# Binding a Mixed Polar and Nonpolar Surface on a DUF952 Protein

Where nonpolar side chains lie among charges and exposed backbone, a binder must cover the former while making up for any water it strips from the latter. This was the problem posed by a patch of helices and loops on a DUF952 domain-containing protein from bacteria of the candidate phyla.

Target sequence: MRTIIVTTTTDTWATAQKIGEYTQSTVDLRLEEVGFIHCTKPDQTVAMLNRRLKNRDDLLLLLVDVDKVVPEVKFEATQSGTPGLFPHIYGPLNVDAVYGTILPTKDSSGNFVASTVLSNL

Starting 70-residue minibinder: EARLDGDPRDPAFRARLERAVERVARDDPELAAALRRRFRWYLRQGFKRREYESFRRFFRRHGIVLPEPD

Here is the predicted structure of the unmutated complex.
Amino acid sequence: MRTIIVTTTTDTWATAQKIGEYTQSTVDLRLEEVGFIHCTKPDQTVAMLNRRLKNRDDLLLLLVDVDKVVPEVKFEATQSGTPGLFPHIYGPLNVDAVYGTILPTKDSSGNFVASTVLSNL
Amino acid sequence: EARLDGDPRDPAFRARLERAVERVARDDPELAAALRRRFRWYLRQGFKRREYESFRRFFRRHGIVLPEPD
Repeated sequence: MRTIIVTTTTDTWATAQKIGEYTQSTVDLRLEEVGFIHCTKPDQTVAMLNRRLKNRDDLLLLLVDVDKVVPEVKFEATQSGTPGLFPHIYGPLNVDAVYGTILPTKDSSGNFVASTVLSNL
Repeated sequence: EARLDGDPRDPAFRARLERAVERVARDDPELAAALRRRFRWYLRQGFKRREYESFRRFFRRHGIVLPEPD
């Protein structure tokens, strides 16, 4: 099973489960505004959280099985110049592709750290 | 349960879909907005068969039966 991570908020995920599909691209932008859902590989996730979302305390990581995602998933370079290829989901994320969640945690300096679950993906 | 026939891209179908959304989401503006956004996504992007089946399941979850794929 190949896992990709969608970073969202607890409230947004609750709404997506009620509605049946997840349609944000980032925590702040909708799918239709961007054209795809921004994701990270497991080993890209903590760096992204600390780079972009360090001031948040409402985050939830979705564990997504790539093989169950209905829309096309492409691994592409970022527009921001961050090195590496990042997964992008080109359409609404079916909630049945999400098999688990992680509440990200911070260390005493306020930096997000990898959980055991995330480290072993 | 609202059953719809015909080509989803046809203006007549779109009018029927809007009426169905108003009925099934009468007291749920968040759901109404989600259904309308999902249909607009379809009209912009289109779908391969697998994606159309997922689109049909999403609407059926909320009481709207879209046409079967050909």

The binder faced the site mainly with its second and third helices. Each mutant was made from the working design, the best so far, and compared with it. All structures and changes in binding described here were predicted by computation, and none was measured.

## 1. Ser54→Ala

Ser54→Ala, in helix 3, was predicted to be beneficial and entered the working design. Serine had rested against the target's Val70, whereas alanine only grazed Val70 and Glu21. No contact gain explained the result, though alanine's greater helix propensity may have helped.

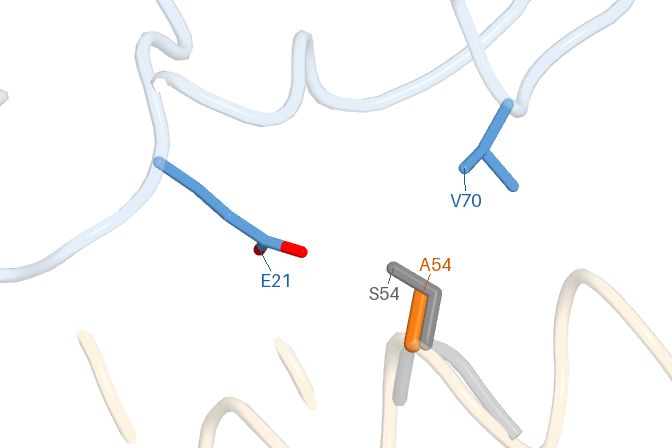
Ser54→Ala near target Glu21 and Val70, with the old side chain in gray, the new in orange and target residues in blue. In every panel, a dashed line is a polar contact in that particular model; a bond that most other predictions lack is treated as absent in the text.

## 2. Phe58→Arg

Predicted affinity was far lower with Phe58→Arg. The helix 3 phenylalanine had lain against the target's Ile19 and Glu21, and the mutant could not be placed reliably. A nearby carboxylate might seem to invite arginine, but nonpolar cover apparently mattered more here.

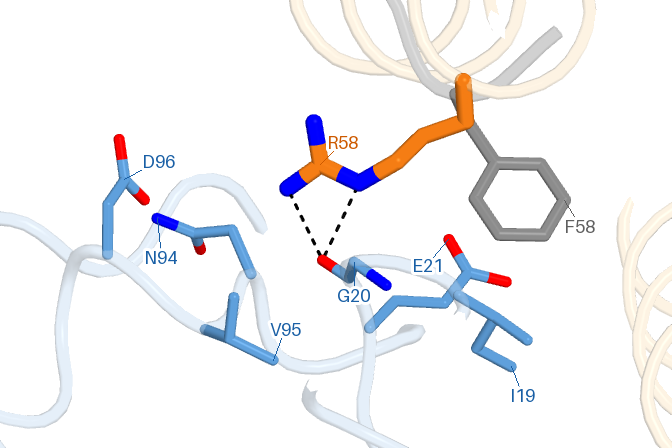
Phe58→Arg with target Ile19, Gly20, Glu21, Asn94, Val95 and Asp96.

## 3. Arg37→Trp

The Arg37→Trp mutant was expected to be a stronger binder and became the working design. On helix 2, arginine had formed a salt bridge with the target's Glu32 but also lay close to the target's like-charged Arg30. Tryptophan hydrogen-bonded to Glu32 and spread across it and target Thr23, Leu31 and Pro92. The indole plausibly relieved repulsion and buried more surface while still offering the carboxylate a partner.

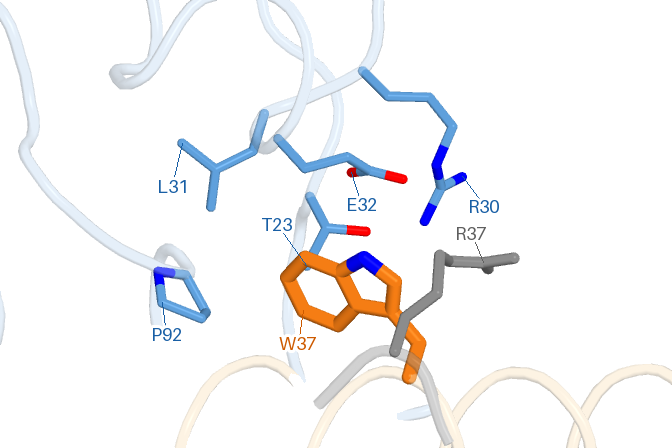
Arg37→Trp with target Thr23, Arg30, Leu31, Glu32 and Pro92.

## 4. Arg38→Ala

Arg38→Ala was predicted to be strongly deleterious. This helix 2 arginine had lain along the target's Glu21 and Pro92, forming a salt bridge with the glutamate. A methyl group offered neither that reach nor that charge, and no dependable binding mode emerged.

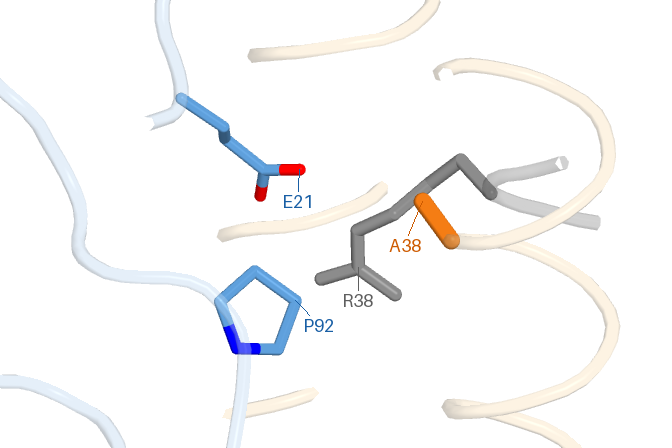
Arg38→Ala with target Glu21 and Pro92.

## 5. Arg38→Lys

With Arg38→Lys, predicted affinity was much lower, and the binder's placement was uncertain. Positive charge alone was evidently insufficient. Arginine's longer reach and flat guanidinium group may have let it pair with target Glu21 while covering Pro92, as lysine could not.

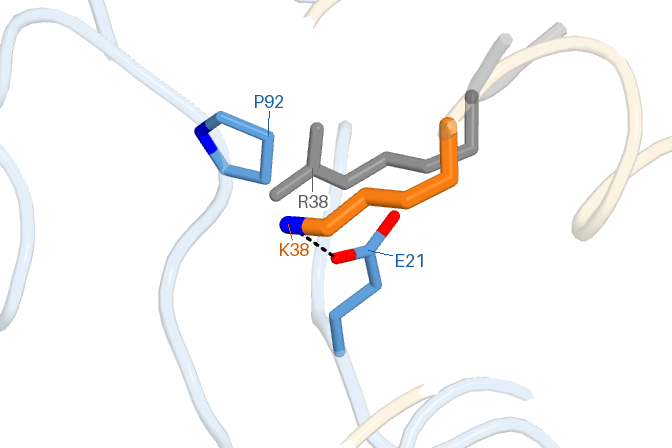
Arg38→Lys with target Glu21 and Pro92.

## 6. Phe58→Arg

Phe58→Arg, now alongside Trp37, was expected to give a far weaker binder. Phenylalanine had covered target Ile19, Gly20 and Glu21, and its replacement again left no credible complex. The improvement on helix 2 did not compensate.

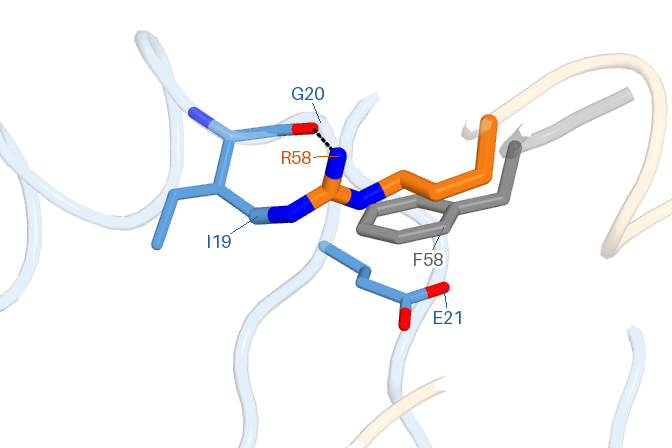
Phe58→Arg with target Ile19, Gly20 and Glu21.

## 7. Ala20→Leu + Phe55→Met + Phe58→Leu

Together, Ala20→Leu + Phe55→Met + Phe58→Leu were predicted to be beneficial, and all three were carried forward. Leu58 covered target Ile19, Gly20 and Glu21 as phenylalanine had, so an aromatic ring was not required. Binder positions 20, in helix 1, and 55, in helix 3, had no persistent target contact before or after.

Meanwhile, the binder's Arg50 and Ala54 drew away from target Val70, and Arg50 lost its hydrogen bond to the Val69 backbone. The contacts did not explain the gain, and no single substitution could be credited.

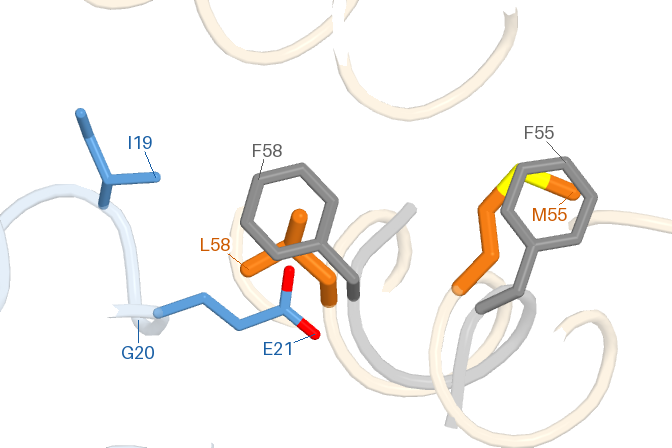
Phe58→Leu and Phe55→Met with target Ile19, Gly20 and Glu21.

## 8. Arg38→Ala

In this background, Arg38→Ala gave lower predicted affinity. Alanine merely brushed target Glu21, giving up the salt bridge and the Pro92 contact. The binder's Tyr42 hydrogen-bonded to Glu21 instead, perhaps explaining why the penalty was milder than before. However, binder Trp41 lost touch with target Leu31, and binder Arg61 with target Ile19.

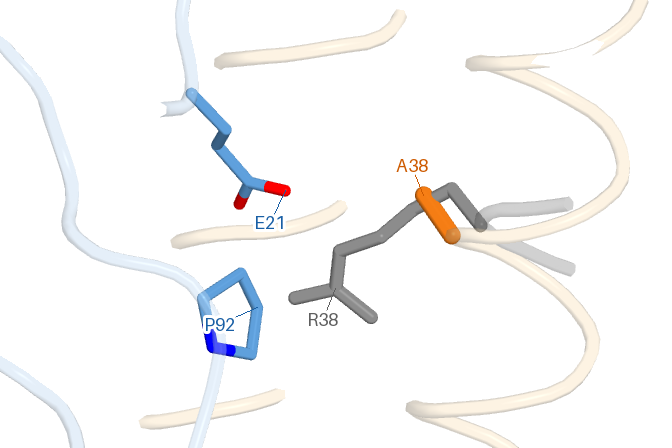
Arg38→Ala with target Glu21 and Pro92.

## 9. Ala34→Arg + His62→Met

Ala34→Arg + His62→Met was predicted to be strongly deleterious. Both original residues had touched the target's Ile19, Ala34 from helix 2 and His62 from helix 3, with the histidine also hydrogen-bonding to its backbone. Arg34 reached instead to target Thr23 and formed a salt bridge with Glu21, while Met62 only skimmed Lys18 and Ile19.

The binder's Asp28 and Glu30 also lost their salt bridges to Lys18. Uncovering Ile19 probably outweighed the new contacts, although the two substitutions were not tested separately.

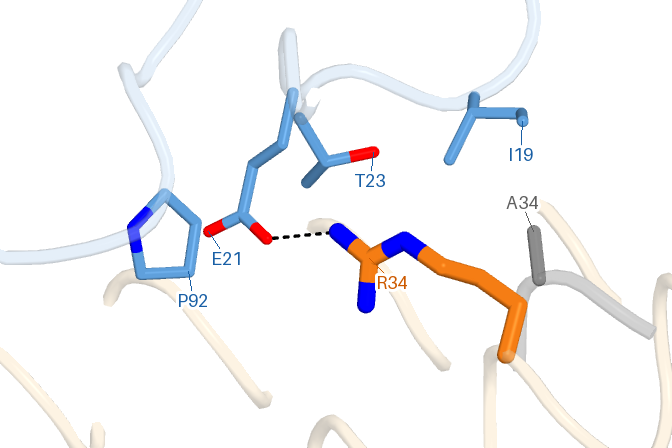
Ala34→Arg with target Ile19, Glu21, Thr23 and Pro92.

## 10. Arg44→Lys

Arg44→Lys was predicted to be neutral and was not retained. This helix 2 arginine had initially hydrogen-bonded to the backbone of target Glu32 but by now scarcely reached that residue, and lysine made no lasting contact. The same exchange that was costly at position 38 seemed immaterial at the rim.

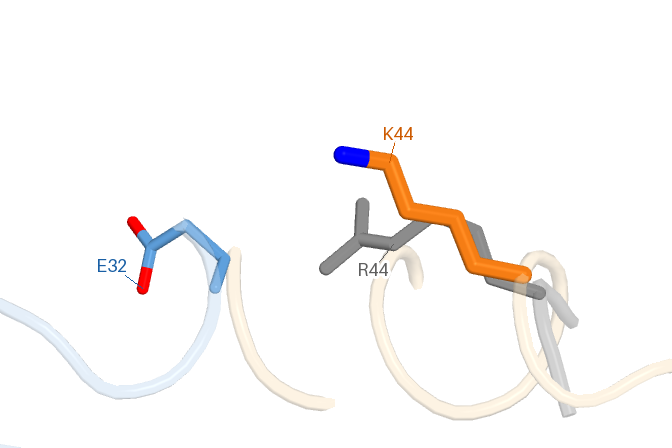
Arg44→Lys with target Glu32.

## 11. Leu58→Ser

The Leu58→Ser mutant was expected to be a weaker binder. Serine hydrogen-bonded to target Glu21 but surrendered leucine's cover of Ile19, Gly20 and Glu21, and binder Arg61 also let go of Ile19. As with arginine at this position, a polar group appeared to be a poor exchange for hydrophobic bulk.

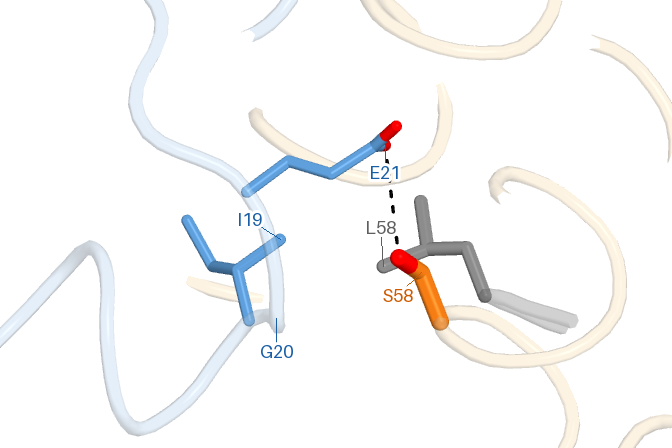
Leu58→Ser with target Ile19, Gly20 and Glu21.

## 12. Arg38→Trp + Glu51→Asp

For Arg38→Trp + Glu51→Asp, predicted affinity was far lower, and no trustworthy complex was obtained. Glu51, in helix 3, had made no regular target contact, whereas Arg38 had engaged target Glu21 and Pro92. The bulky, uncharged tryptophan was therefore the likelier cause, though its effect was not isolated.

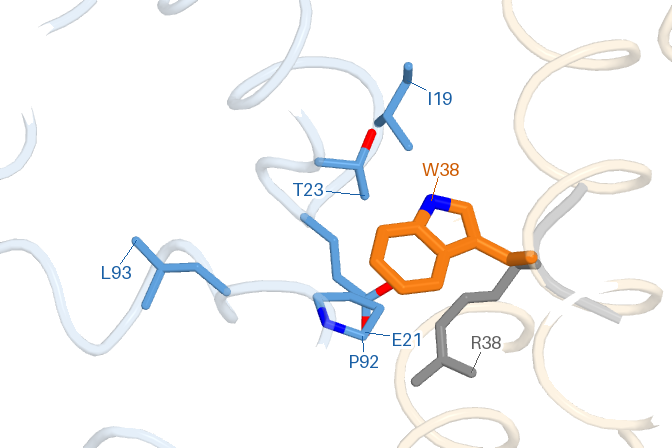
Arg38→Trp, with the mutant laid onto the earlier design's pose, beside target Ile19, Glu21, Thr23, Pro92 and Leu93.

## 13. Asp28→Glu + Glu30→Thr

Predicted affinity was higher with Asp28→Glu + Glu30→Thr, and both joined the working design. Asp28, in a loop, and Glu30, in helix 2, had each formed a salt bridge with target Lys18, and Glu30 had also leaned on Thr15. Afterwards, Glu28 had no stable contact and Thr30 only lightly touched Thr15 and Ile19.

Ion pairs at an interface edge often add little because water competes for them. That could explain why these were dispensable, but the contacts left the improvement itself unexplained.

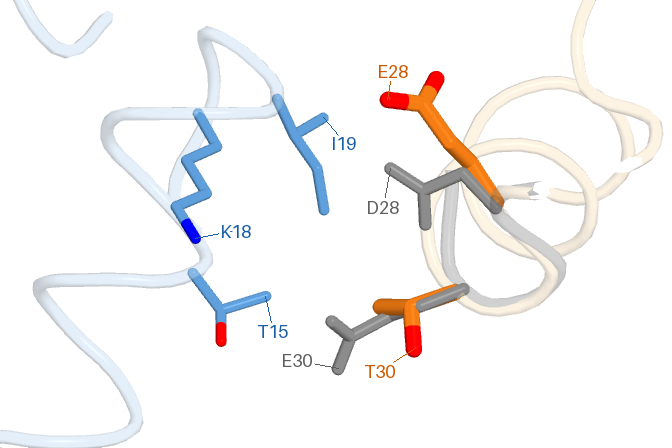
Glu30→Thr and Asp28→Glu with target Thr15, Lys18 and Ile19.

## 14. Arg38→Glu

Arg38→Glu was expected to give a much weaker binder, and its orientation on the target was unresolved. In the former arrangement, a carboxylate would have faced target Glu21, turning attraction into repulsion. That probably compounded the loss of arginine's fit against Pro92.

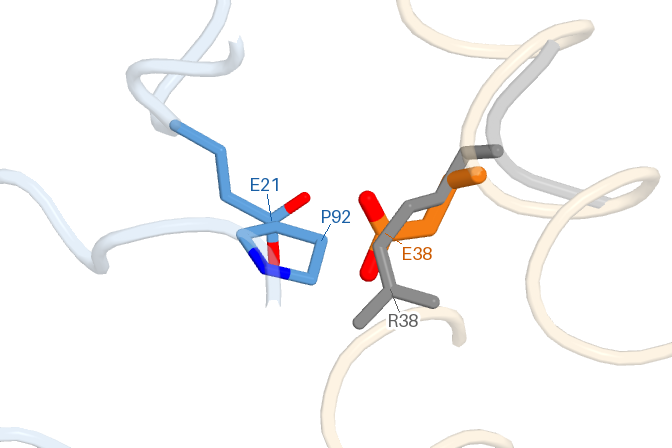
Arg38→Glu, with the mutant laid onto the earlier design's pose, beside target Glu21 and Pro92.

## 15. Trp37→Ile + Trp41→Tyr + His62→Phe

Trp37→Ile + Trp41→Tyr + His62→Phe was predicted to be highly deleterious. Ile37 still touched target Thr23, Glu32 and Pro92 but lost Leu31 and the hydrogen bond to Glu32. Tyr41, a helical turn away, kept target Leu31, Gly91 and Pro92 while trading Glu32 for Tyr90. Phe62 stayed against target Ile19 but could not hydrogen-bond to its backbone.

New polar contacts, including a salt bridge from binder Arg40 to target Glu32, did not compensate. Smaller side chains on helix 2 and the lost hydrogen bonds may all have contributed.

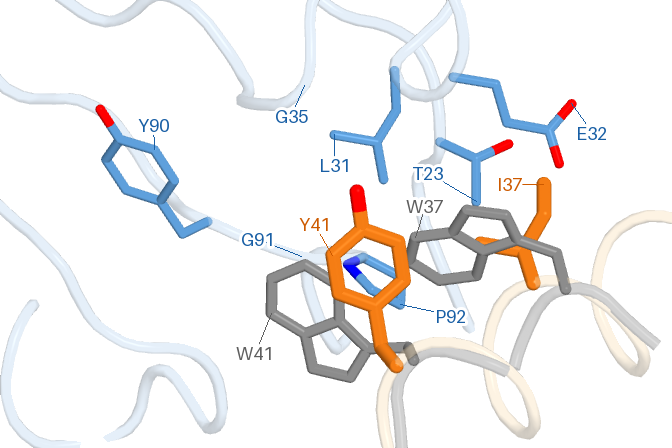
Trp41→Tyr and Trp37→Ile, with the old binder laid onto the new pose, beside target Thr23, Leu31, Glu32, Gly35, Tyr90, Gly91 and Pro92.

## 16. Ala54→Lys

Ala54→Lys gave much lower predicted affinity, with no convincing bound arrangement. Alanine had been in only glancing contact with target Glu21 and Val70. Since serine had also been accommodated here, the space may have suited a small residue but not a long, charged one.

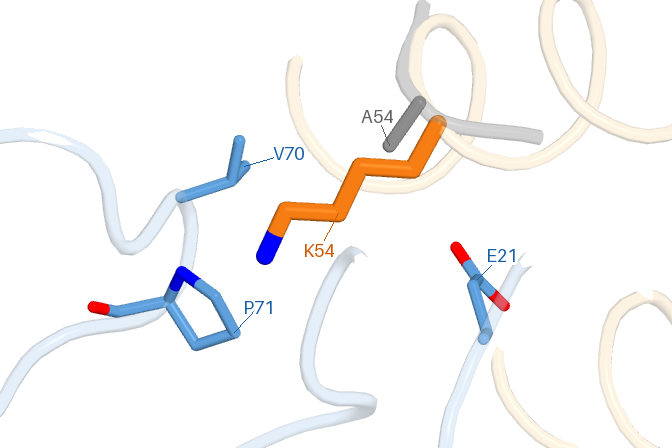
Ala54→Lys, with the mutant laid onto the earlier design's pose, beside target Glu21, Val70 and Pro71.

## 17. Leu31→Asn

The binder's Leu31→Asn substitution was predicted to be severely deleterious, leaving the complex poorly defined. This helix 2 leucine had only just reached target Ile19, too slight a contact to explain the loss. It may have supported the binder's own fold, a role ill suited to polar asparagine with its low helix propensity.

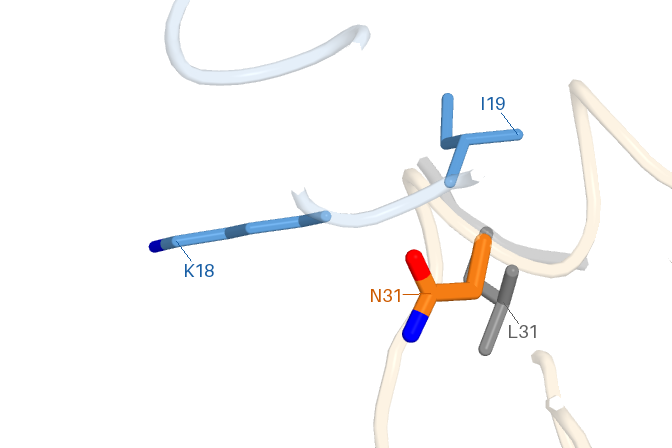
Binder Leu31→Asn, with the mutant laid onto the earlier design's pose, beside target Lys18 and Ile19.

## The resulting design

The best design was mutant 13, which combined Ala20→Leu + Asp28→Glu + Glu30→Thr + Arg37→Trp + Ser54→Ala + Phe55→Met + Phe58→Leu. Its predicted affinity was far higher than that of the starting design, and its interface was modelled with confidence.

Final sequence: EARLDGDPRDPAFRARLERLVERVARDEPTLAAALRWRFRWYLRQGFKRREYEAMRRLFRRHGIVLPEPD

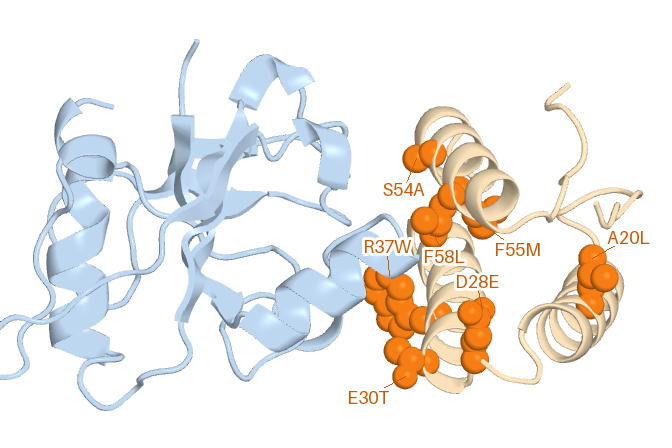
The final complex, with the target in pale blue, the binder in pale orange and side chains that differ from the start as orange spheres.

## What the target wants

On helix 2, the predictions favored arginine at binder position 38, paired with target Glu21 and lying against Pro92; even lysine could not replace it. They favored large aromatics beside it, with Trp37 hydrogen-bonding to target Glu32 and both Trp37 and Trp41 covering target Leu31 and Pro92.

On helix 3, they favored a hydrophobic residue, leucine or phenylalanine, at position 58 over target Ile19, Gly20 and Glu21. Binder Ala34 and His62 also enclosed Ile19, while His62 and Arg61 hydrogen-bonded to the backbone of target Ile19 and Gln17, respectively. Ala34, Trp41 and His62 were changed only in combinations, and Arg61 never, so their individual importance was less certain.

The predictions favored keeping binder position 54 small and position 31 nonpolar, and placed little value on salt bridges to target Lys18. They argued against replacing Arg38, putting polar residues at position 58, or uncovering target Ile19 in exchange for a new polar contact.